# Nanobody swaps against a phosphoribosylaminoimidazole carboxylase domain

The target was a phosphoribosylaminoimidazole carboxylase C-terminal domain-containing protein from a Flavobacteriales bacterium.

Target sequence, possibly a single domain: MLNLLGEEGFTGAVKYEGIAEVLARKGVTIHLYGKADTKSYRKMGHVTIVSDTLEDAKDVALQIKKELKVKA

Starting nanobody (VHH): EVQLVESGGGLVQAGGSLRLSCAASGSTVSSNETGWYRQAPGKQRVVVASIFSDGQPYYSNSVKGRFTISRDNAKNTVYLQMNSLKPEDTAVYYCWLDEPSGSEYWGQGTQVTVSS

Predicted starting complex, target first:
């Protein structure tokens, strides 16, 4: 499970980047908590990753961290 | 009713230390993201440190290495140990609790003044 945290330096009405790219991956589910505003490192949701091995899941998690951003 | 009560602020010389406490009631610190924000005169309230329900902490770059956030779940209390204090750390410090539902709660603040 990967925490979906507000990007540092962004405060205000939340905007999510990279949702479509991440949802295109097999075995990935995005859970948004419905919080209207983001703040630096505020927990806004989480991502679940189902892969054949833990090593594969860690690689996917690193890629998702690059693609999925929580900004304002 | 959720209440957050800060204590431990005061006047300290640069290089000194203070420990802030935030006693929570009406909600639990172990189940929620909690933390500390500060507001300097004429500035916006900004994050200092937070701790997630799993115990993992976050620190802003300006305090990393000098401040330590911790909690005591049995006392339902969050702490901020502030070491190597600088005049730039002078602010009102607010305790913050964020429930997963999006409800957030603030304390009334405790003044920290760091003299040169």
């Amino acid at each position: 499970m990967l925490n979906l945290l507000g990007e540092e330096g962004f405060t205000g009405a939340v905007k999510y980047e990279g949702i479509a790219e991440v949802l295109a991956r097999k075995g990935v589910t995005i859970h948004l908590y419905g919080k209207a505003d983001t703040k630096s490192y505020r927990k806004m949701g989480h991502v679940t990753i189902v892969s054949d091995t833990l090593e594969d899941a860690k690689d996917v998690a690193l890629q998702i961290k690059k693609e999925l951003k929580v900004k304002a | 009713e959720v209440q957050l009560v800060e204590s431990g602020g005061g006047l300290v010389q640069a290089g000194g230390s203070l420990r802030l406490s935030c006693a929570a009631s009406g909600s639990t610190v172990s189940s929620n993201e909690t933390g500390w924000y500060r507001q300097a005169p004429g500035k916006q309230r900004v994050v200092v440190a937070s701790i997630f329900s799993d115990g993992q902490p976050y620190y802003s770059n300006s305090v990393k290495g000098r401040f330590t956030i911790s909690r005591d779940n049995a006392k339902n209390t969050v702490y901020l140990q502030m070491n190597s204090l600088k005049p730039e750390d002078t602010a009102v410090y607010y305790c913050w609790l964020d429930e997963p539902s999006g409800s957030e709660y603030w304390g009334q603040g405790t003044q920290v003044t760091v003299s040169s």

The target site comprised strand residues N3 and L5 and loop residues M1, E8, Y33, K35 and K39 through K43. Numbering runs sequentially along each chain, without an antibody scheme.

All structures and binding effects here were predicted by computation, not measured in a laboratory. Each variant carried swaps in the binder and was compared with the reference, the best design up to that point. The first reference was the starting nanobody, which could not be placed reliably on the target.

## Y59W

The predicted verdict on Y59W was essentially unchanged binding. This CDR2 swap enlarged an aromatic ring, but neither version had a dependable pose from which to read contacts.

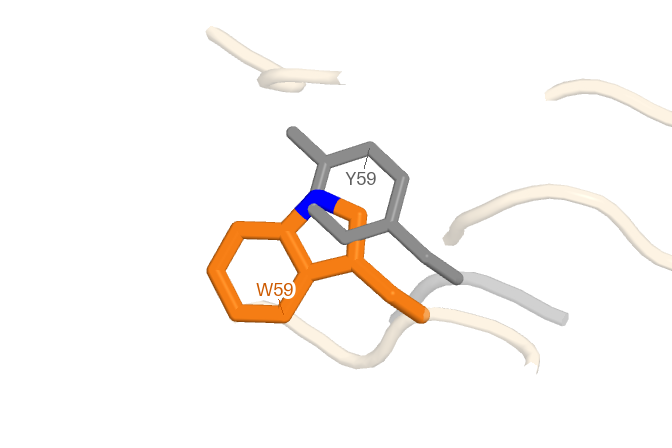
Y59W, with no target residue near enough to draw; close-ups show old side chains in gray, new ones in orange and target residues in blue. Each close-up shows one of several predicted models, with close polar atoms joined by dashes; the description keeps to bonds found in a majority of the models.

## E33D + F52T + Q56K + D98N

Our model estimated that E33D + F52T + Q56K + D98N diminished binding. The swaps spanned all three CDRs and made the binder more positive. Its placement remained uncertain, leaving the loss unexplained.

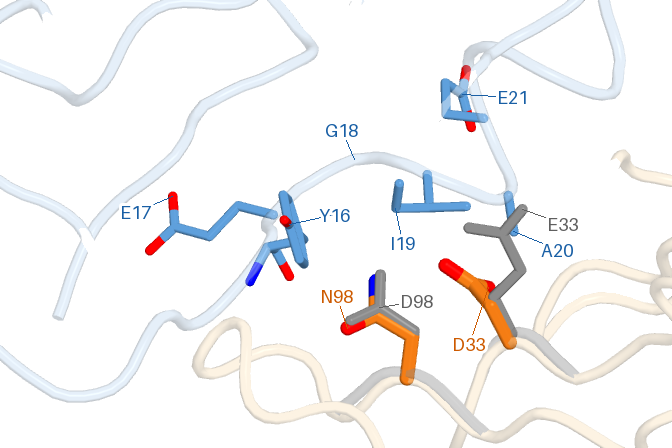
D98N and E33D near target Y16 through E21, with the old binder laid onto the new pose.

## Y58L + E104K

Per the model, Y58L + E104K probably impaired recognition of the target. CDR2 lost a ring and a CDR3 charge was reversed, but no trustworthy pose showed which mattered.

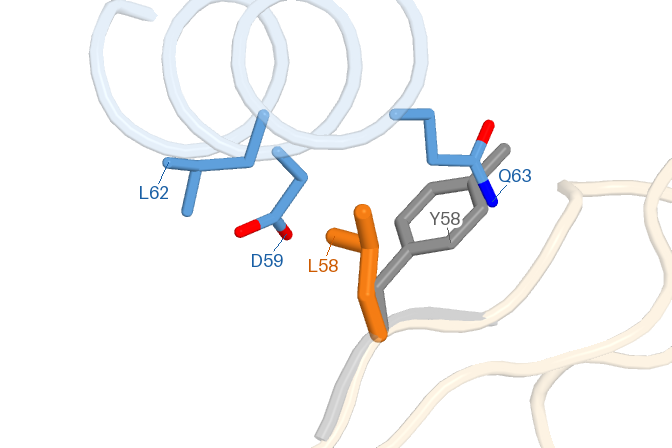
Y58L near target D59, L62 and Q63, with the old binder laid onto the new pose.

## Y58L + P100D + G102W + E104D

Predicted binding after Y58L + P100D + G102W + E104D was on par with that of the reference. Adding an acid and a bulky ring to CDR3 left the binder's position unresolved.

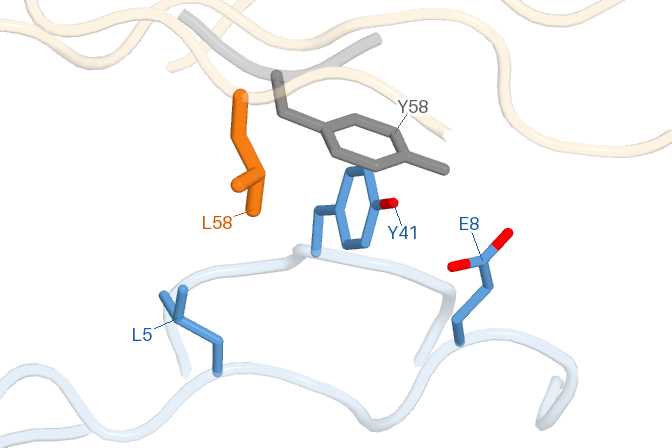
Y58L with target L5, E8 and Y41.

## E33D + P57I

The computed verdict on E33D + P57I was little change in binding. In CDR1, the shorter acid D33 lay against target K43 and formed a salt bridge with it, while I57 in CDR2 found no lasting partner. Contacts could now be read, but a plausible charge pair was not enough to displace the reference.

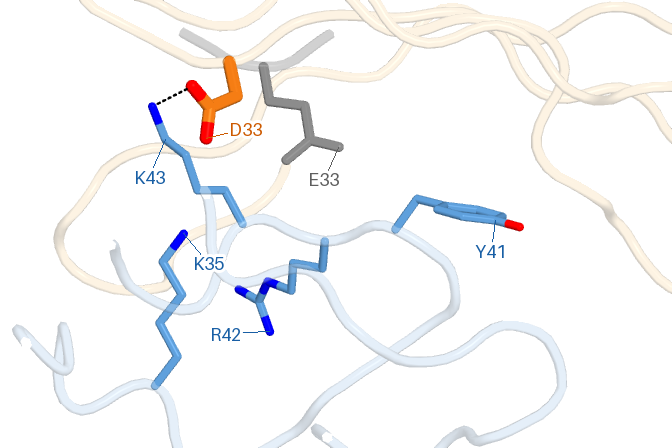
E33D with target K35, Y41, R42 and K43.

## P100M + G102Y

Our model estimated that P100M + G102Y weakened binding. Proline and glycine both influence loop shape, so replacing them may have disturbed CDR3, though no reliable contacts supported that idea.

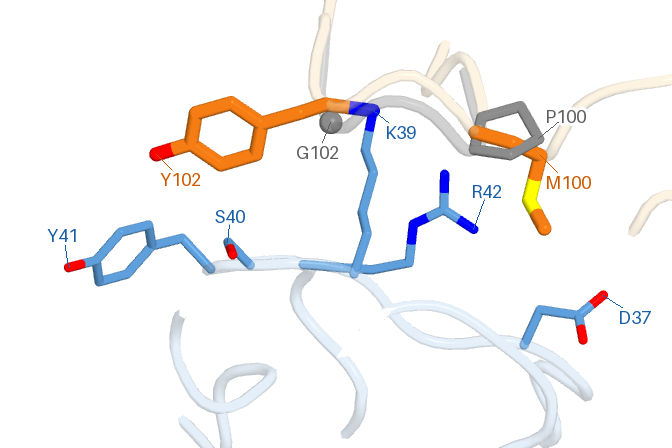
G102Y and P100M near target D37 and K39 through R42, with the old binder laid onto the new pose.

## Y58V + E104D

Per the model, Y58V + E104D probably left recognition about as it was. Binder V58 rested against target Y41, and D104 in CDR3 formed a salt bridge with target K39. Both pairings made chemical sense, yet the starting nanobody remained the reference.

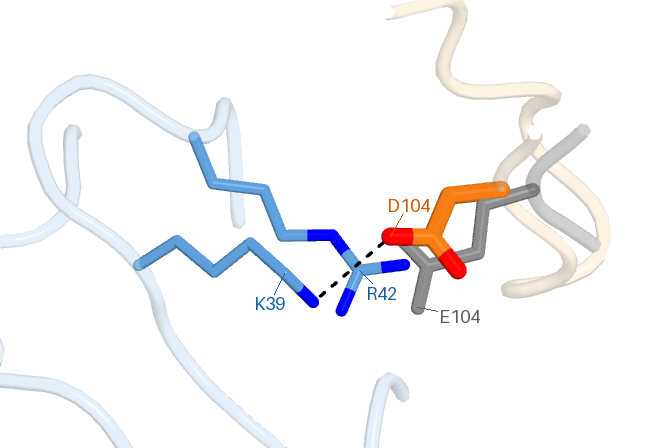
E104D with target K39 and R42.

## E33Q

Predicted binding after E33Q was better than that of the reference, and the swap was carried forward. Where the glutamate version had no settled pose, Q33 in CDR1 hydrogen-bonded to the backbone of target Y41 and K43. Glutamine keeps glutamate's reach but can donate hydrogen bonds as well as accept them, which probably suited this exposed backbone.

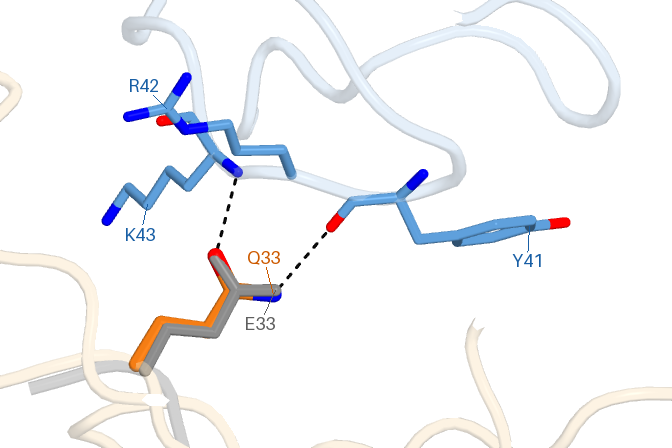
E33Q with target Y41, R42 and K43.

## F52T + Q56E + Y59S + P100S

The modelled verdict on F52T + Q56E + Y59S + P100S was improved binding, and all four swaps entered the reference. In CDR2, F52 had leaned on target L5, whereas the smaller T52 only grazed N3 and L5. Binder position 56, previously unengaged, gained a hydrogen bond to target N3, and S59 newly brushed target Y41. In CDR3, S100 stayed at the fringe of target Y33 and K35, as proline had.

Elsewhere, binder Q33 settled against target R42 and K43, and binder D54 hydrogen-bonded to target N3. Smaller side chains may have let the loops seat more closely, but no single swap could be credited.

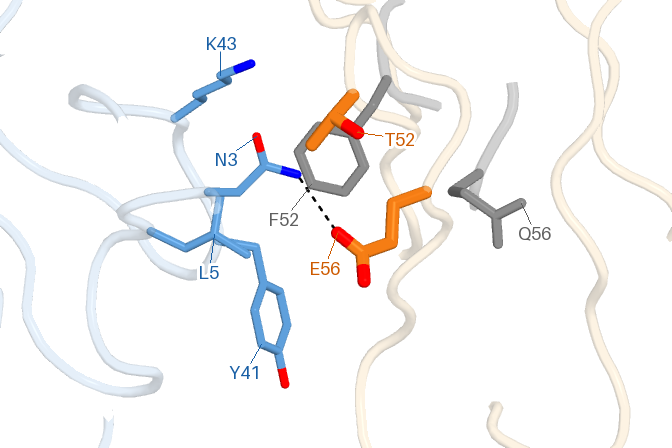
F52T and Q56E with target N3, L5, Y41 and K43.

## S50T + D98E

Our model estimated that S50T + D98E sharply diminished binding. Binder position 50 still only skimmed target Y41, and E98 kept aspartate's salt bridges to target K35 and R42. However, binder W96 and E104 lost their packing against R42, and W96 picked up target K39. The longer acid may have pushed CDR3 out of register, although the added methyl group at 50 could also have contributed.

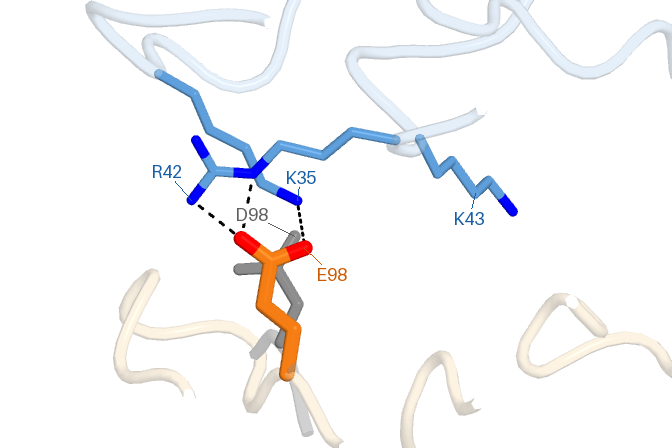
D98E with target K35, R42 and K43.

## D98N

Per the model, D98N probably impaired recognition severely. Binder D98 had lain against target R42 and formed salt bridges with both K35 and R42; with asparagine, the binder could no longer be placed reliably. Because the two side chains are nearly the same size, this lone swap pointed to negative charge as the likely requirement.

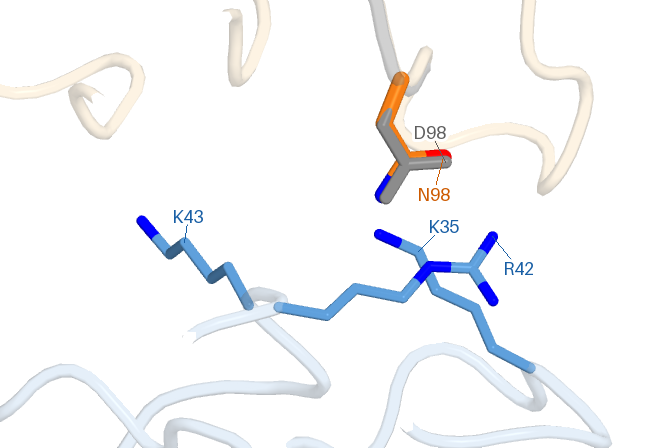
D98N laid onto the earlier design's pose, with target K35, R42 and K43.

## Q33E

Computed binding after Q33E was worse than that of the reference. Binder E33 still sat against target R42 and K43 and kept the hydrogen bond to the K43 backbone, but lost the one to Y41. This reversal supported the inference that the amide's donor group mattered, since a carboxylate can only accept.

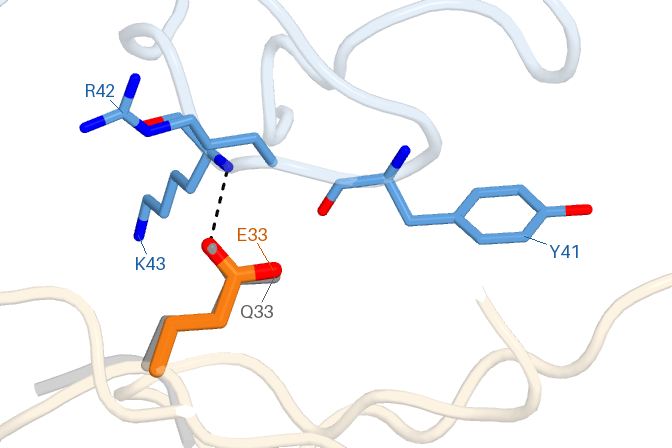
Q33E with target Y41, R42 and K43.

## S50A + Y58W + S59F + D98S

The predicted verdict on S50A + Y58W + S59F + D98S was greatly reduced binding. Binder Y58 had covered target L5 and Y41, with S50 and S59 at the edge of Y41, but the variant had no credible pose. Losing the charge at 98 was a likely cause, though larger CDR2 rings may also have crowded the site.

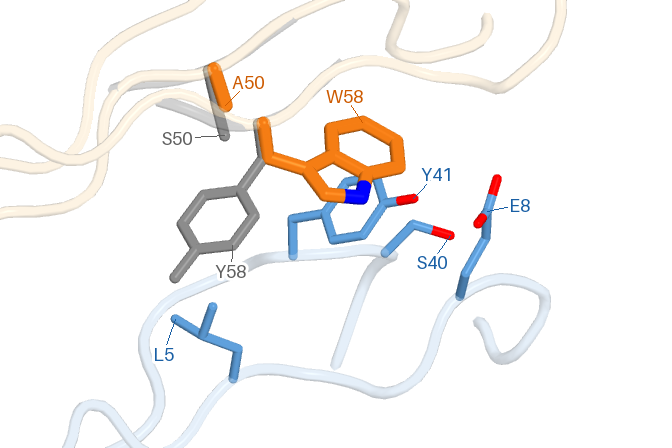
Y58W and S50A laid onto the earlier design's pose, with target L5, E8, S40 and Y41.

## S53R + D54K + S59A + S100K

Our model estimated that S53R + D54K + S59A + S100K cut binding steeply. Binder D54 had engaged target M1 and N3, S53 had bordered target K43, and S100 had bordered target Y33 and K35. No dependable pose survived. Placing positive side chains near the target's lysines plausibly caused repulsion.

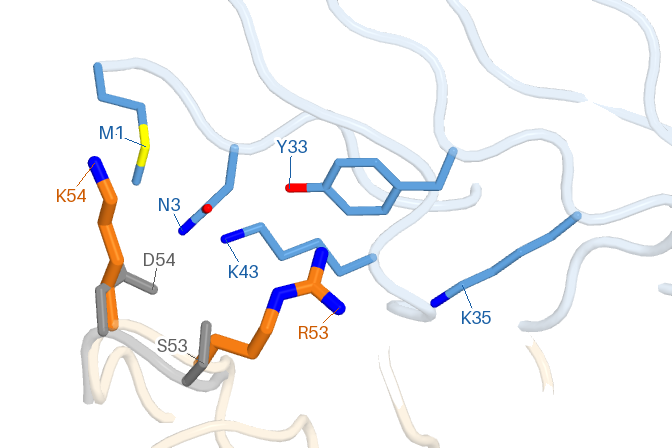
D54K and S53R laid onto the earlier design's pose, with target M1, N3, Y33, K35 and K43.

## S53D

Per the model, S53D probably enhanced recognition, and the swap was kept. Serine at this CDR2 position had made only glancing contact with target K43, whereas aspartate formed a salt bridge with it. Charge complementarity was the likely reason, consistent with the poor showing of the variant that put arginine here.

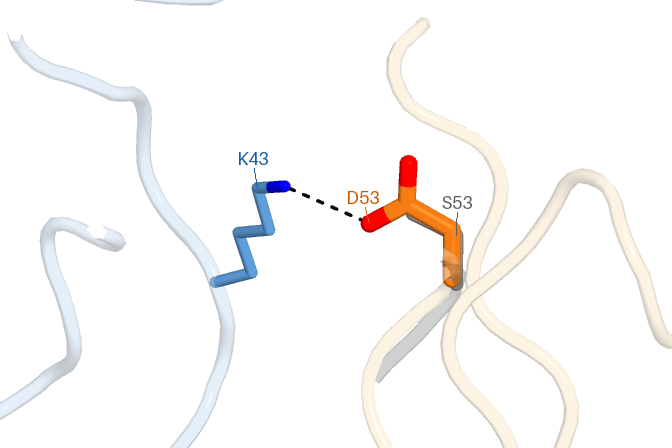
S53D with target K43.

## Y58R + S103A

Modelled binding after Y58R + S103A was better than that of the reference, so both swaps were retained. Binder R58 lay across target L5 and Y41 as tyrosine had, a role that arginine's long chain and flat tip can fill. Position 103 in CDR3 had no persistent target contact before or after. Meanwhile, binder T52 closed onto target K43, and binder S59 gained a backbone hydrogen bond with target Y41. CDR2 may have seated better, but neither swap was tested alone.

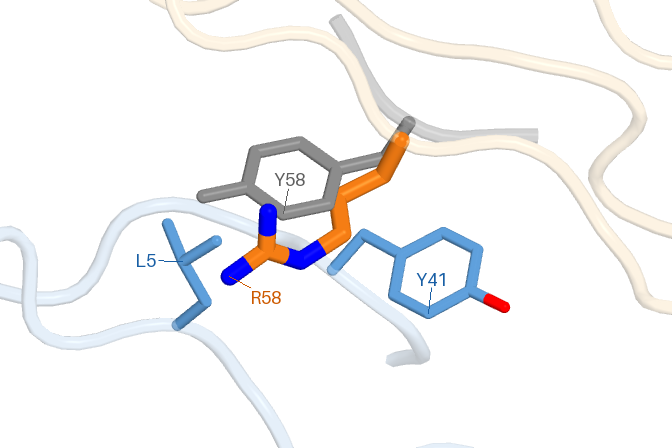
Y58R with target L5 and Y41.

## D53A + D98L

The computed verdict on D53A + D98L was much weaker binding. Nonpolar side chains replaced the acids that had paired with target K43, K35 and R42, and the pose became uncertain. The loss fitted a dependence on those salt bridges.

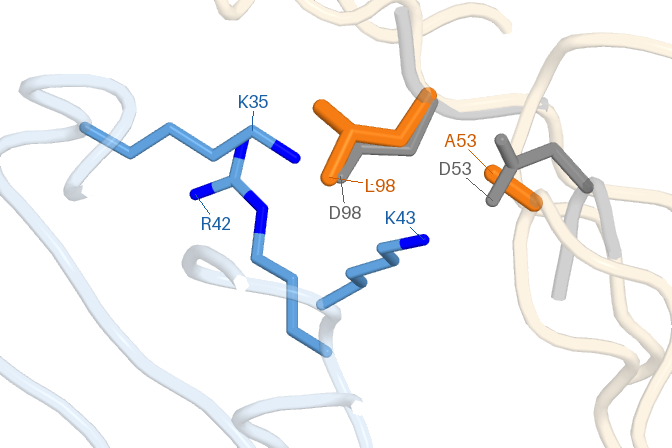
D98L and D53A laid onto the earlier design's pose, with target K35, R42 and K43.

## The resulting design

The best design carried E33Q + F52T + S53D + Q56E + Y58R + Y59S + P100S + S103A. It was predicted to bind far better than the starting nanobody, through a confidently modelled interface.

Final sequence: EVQLVESGGGLVQAGGSLRLSCAASGSTVSSNQTGWYRQAPGKQRVVVASITDDGEPRSSNSVKGRFTISRDNAKNTVYLQMNSLKPEDTAVYYCWLDESSGAEYWGQGTQVTVSS

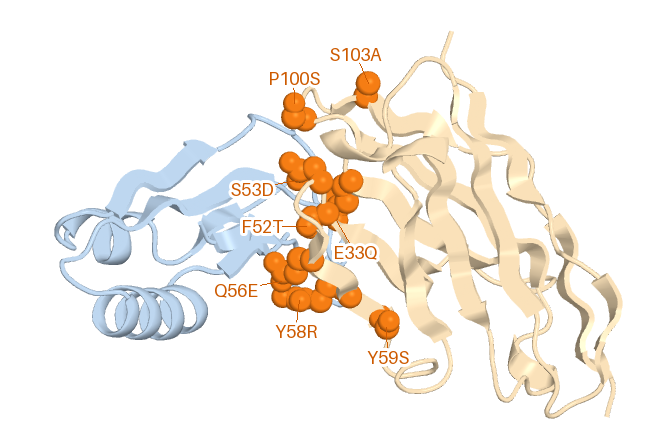
The whole final complex, with the target pale blue, the binder pale orange and side chains that differ from the start as orange spheres.

## What this target wants from a binder

The predictions favored acids facing the target's basic loop residues. Binder D98 paired with target K35 and R42, binder D53 and D54 with target K43, and binder E104 with target K39 and R42. Single swaps gave the clearest support to aspartate at 98 and 53. Binder position 33 was the exception: it met the target's backbone, and neutral glutamine was preferred to glutamate.

Around this charged center, binder R58 and framework V47 covered target Y41, while W96 and framework Y37 lay against target K39; of these, only position 58 was varied. Binder D54 and E56 supplied hydrogen bonds to target N3. Small polar residues at binder positions 52, 59 and 100 were favored as part of a group.

The predictions argued against removing the charge at binder position 98 or restoring glutamate at 33. Less directly, through combined swaps, they also argued against lengthening the acid at 98 or placing positive side chains at 53 and 54.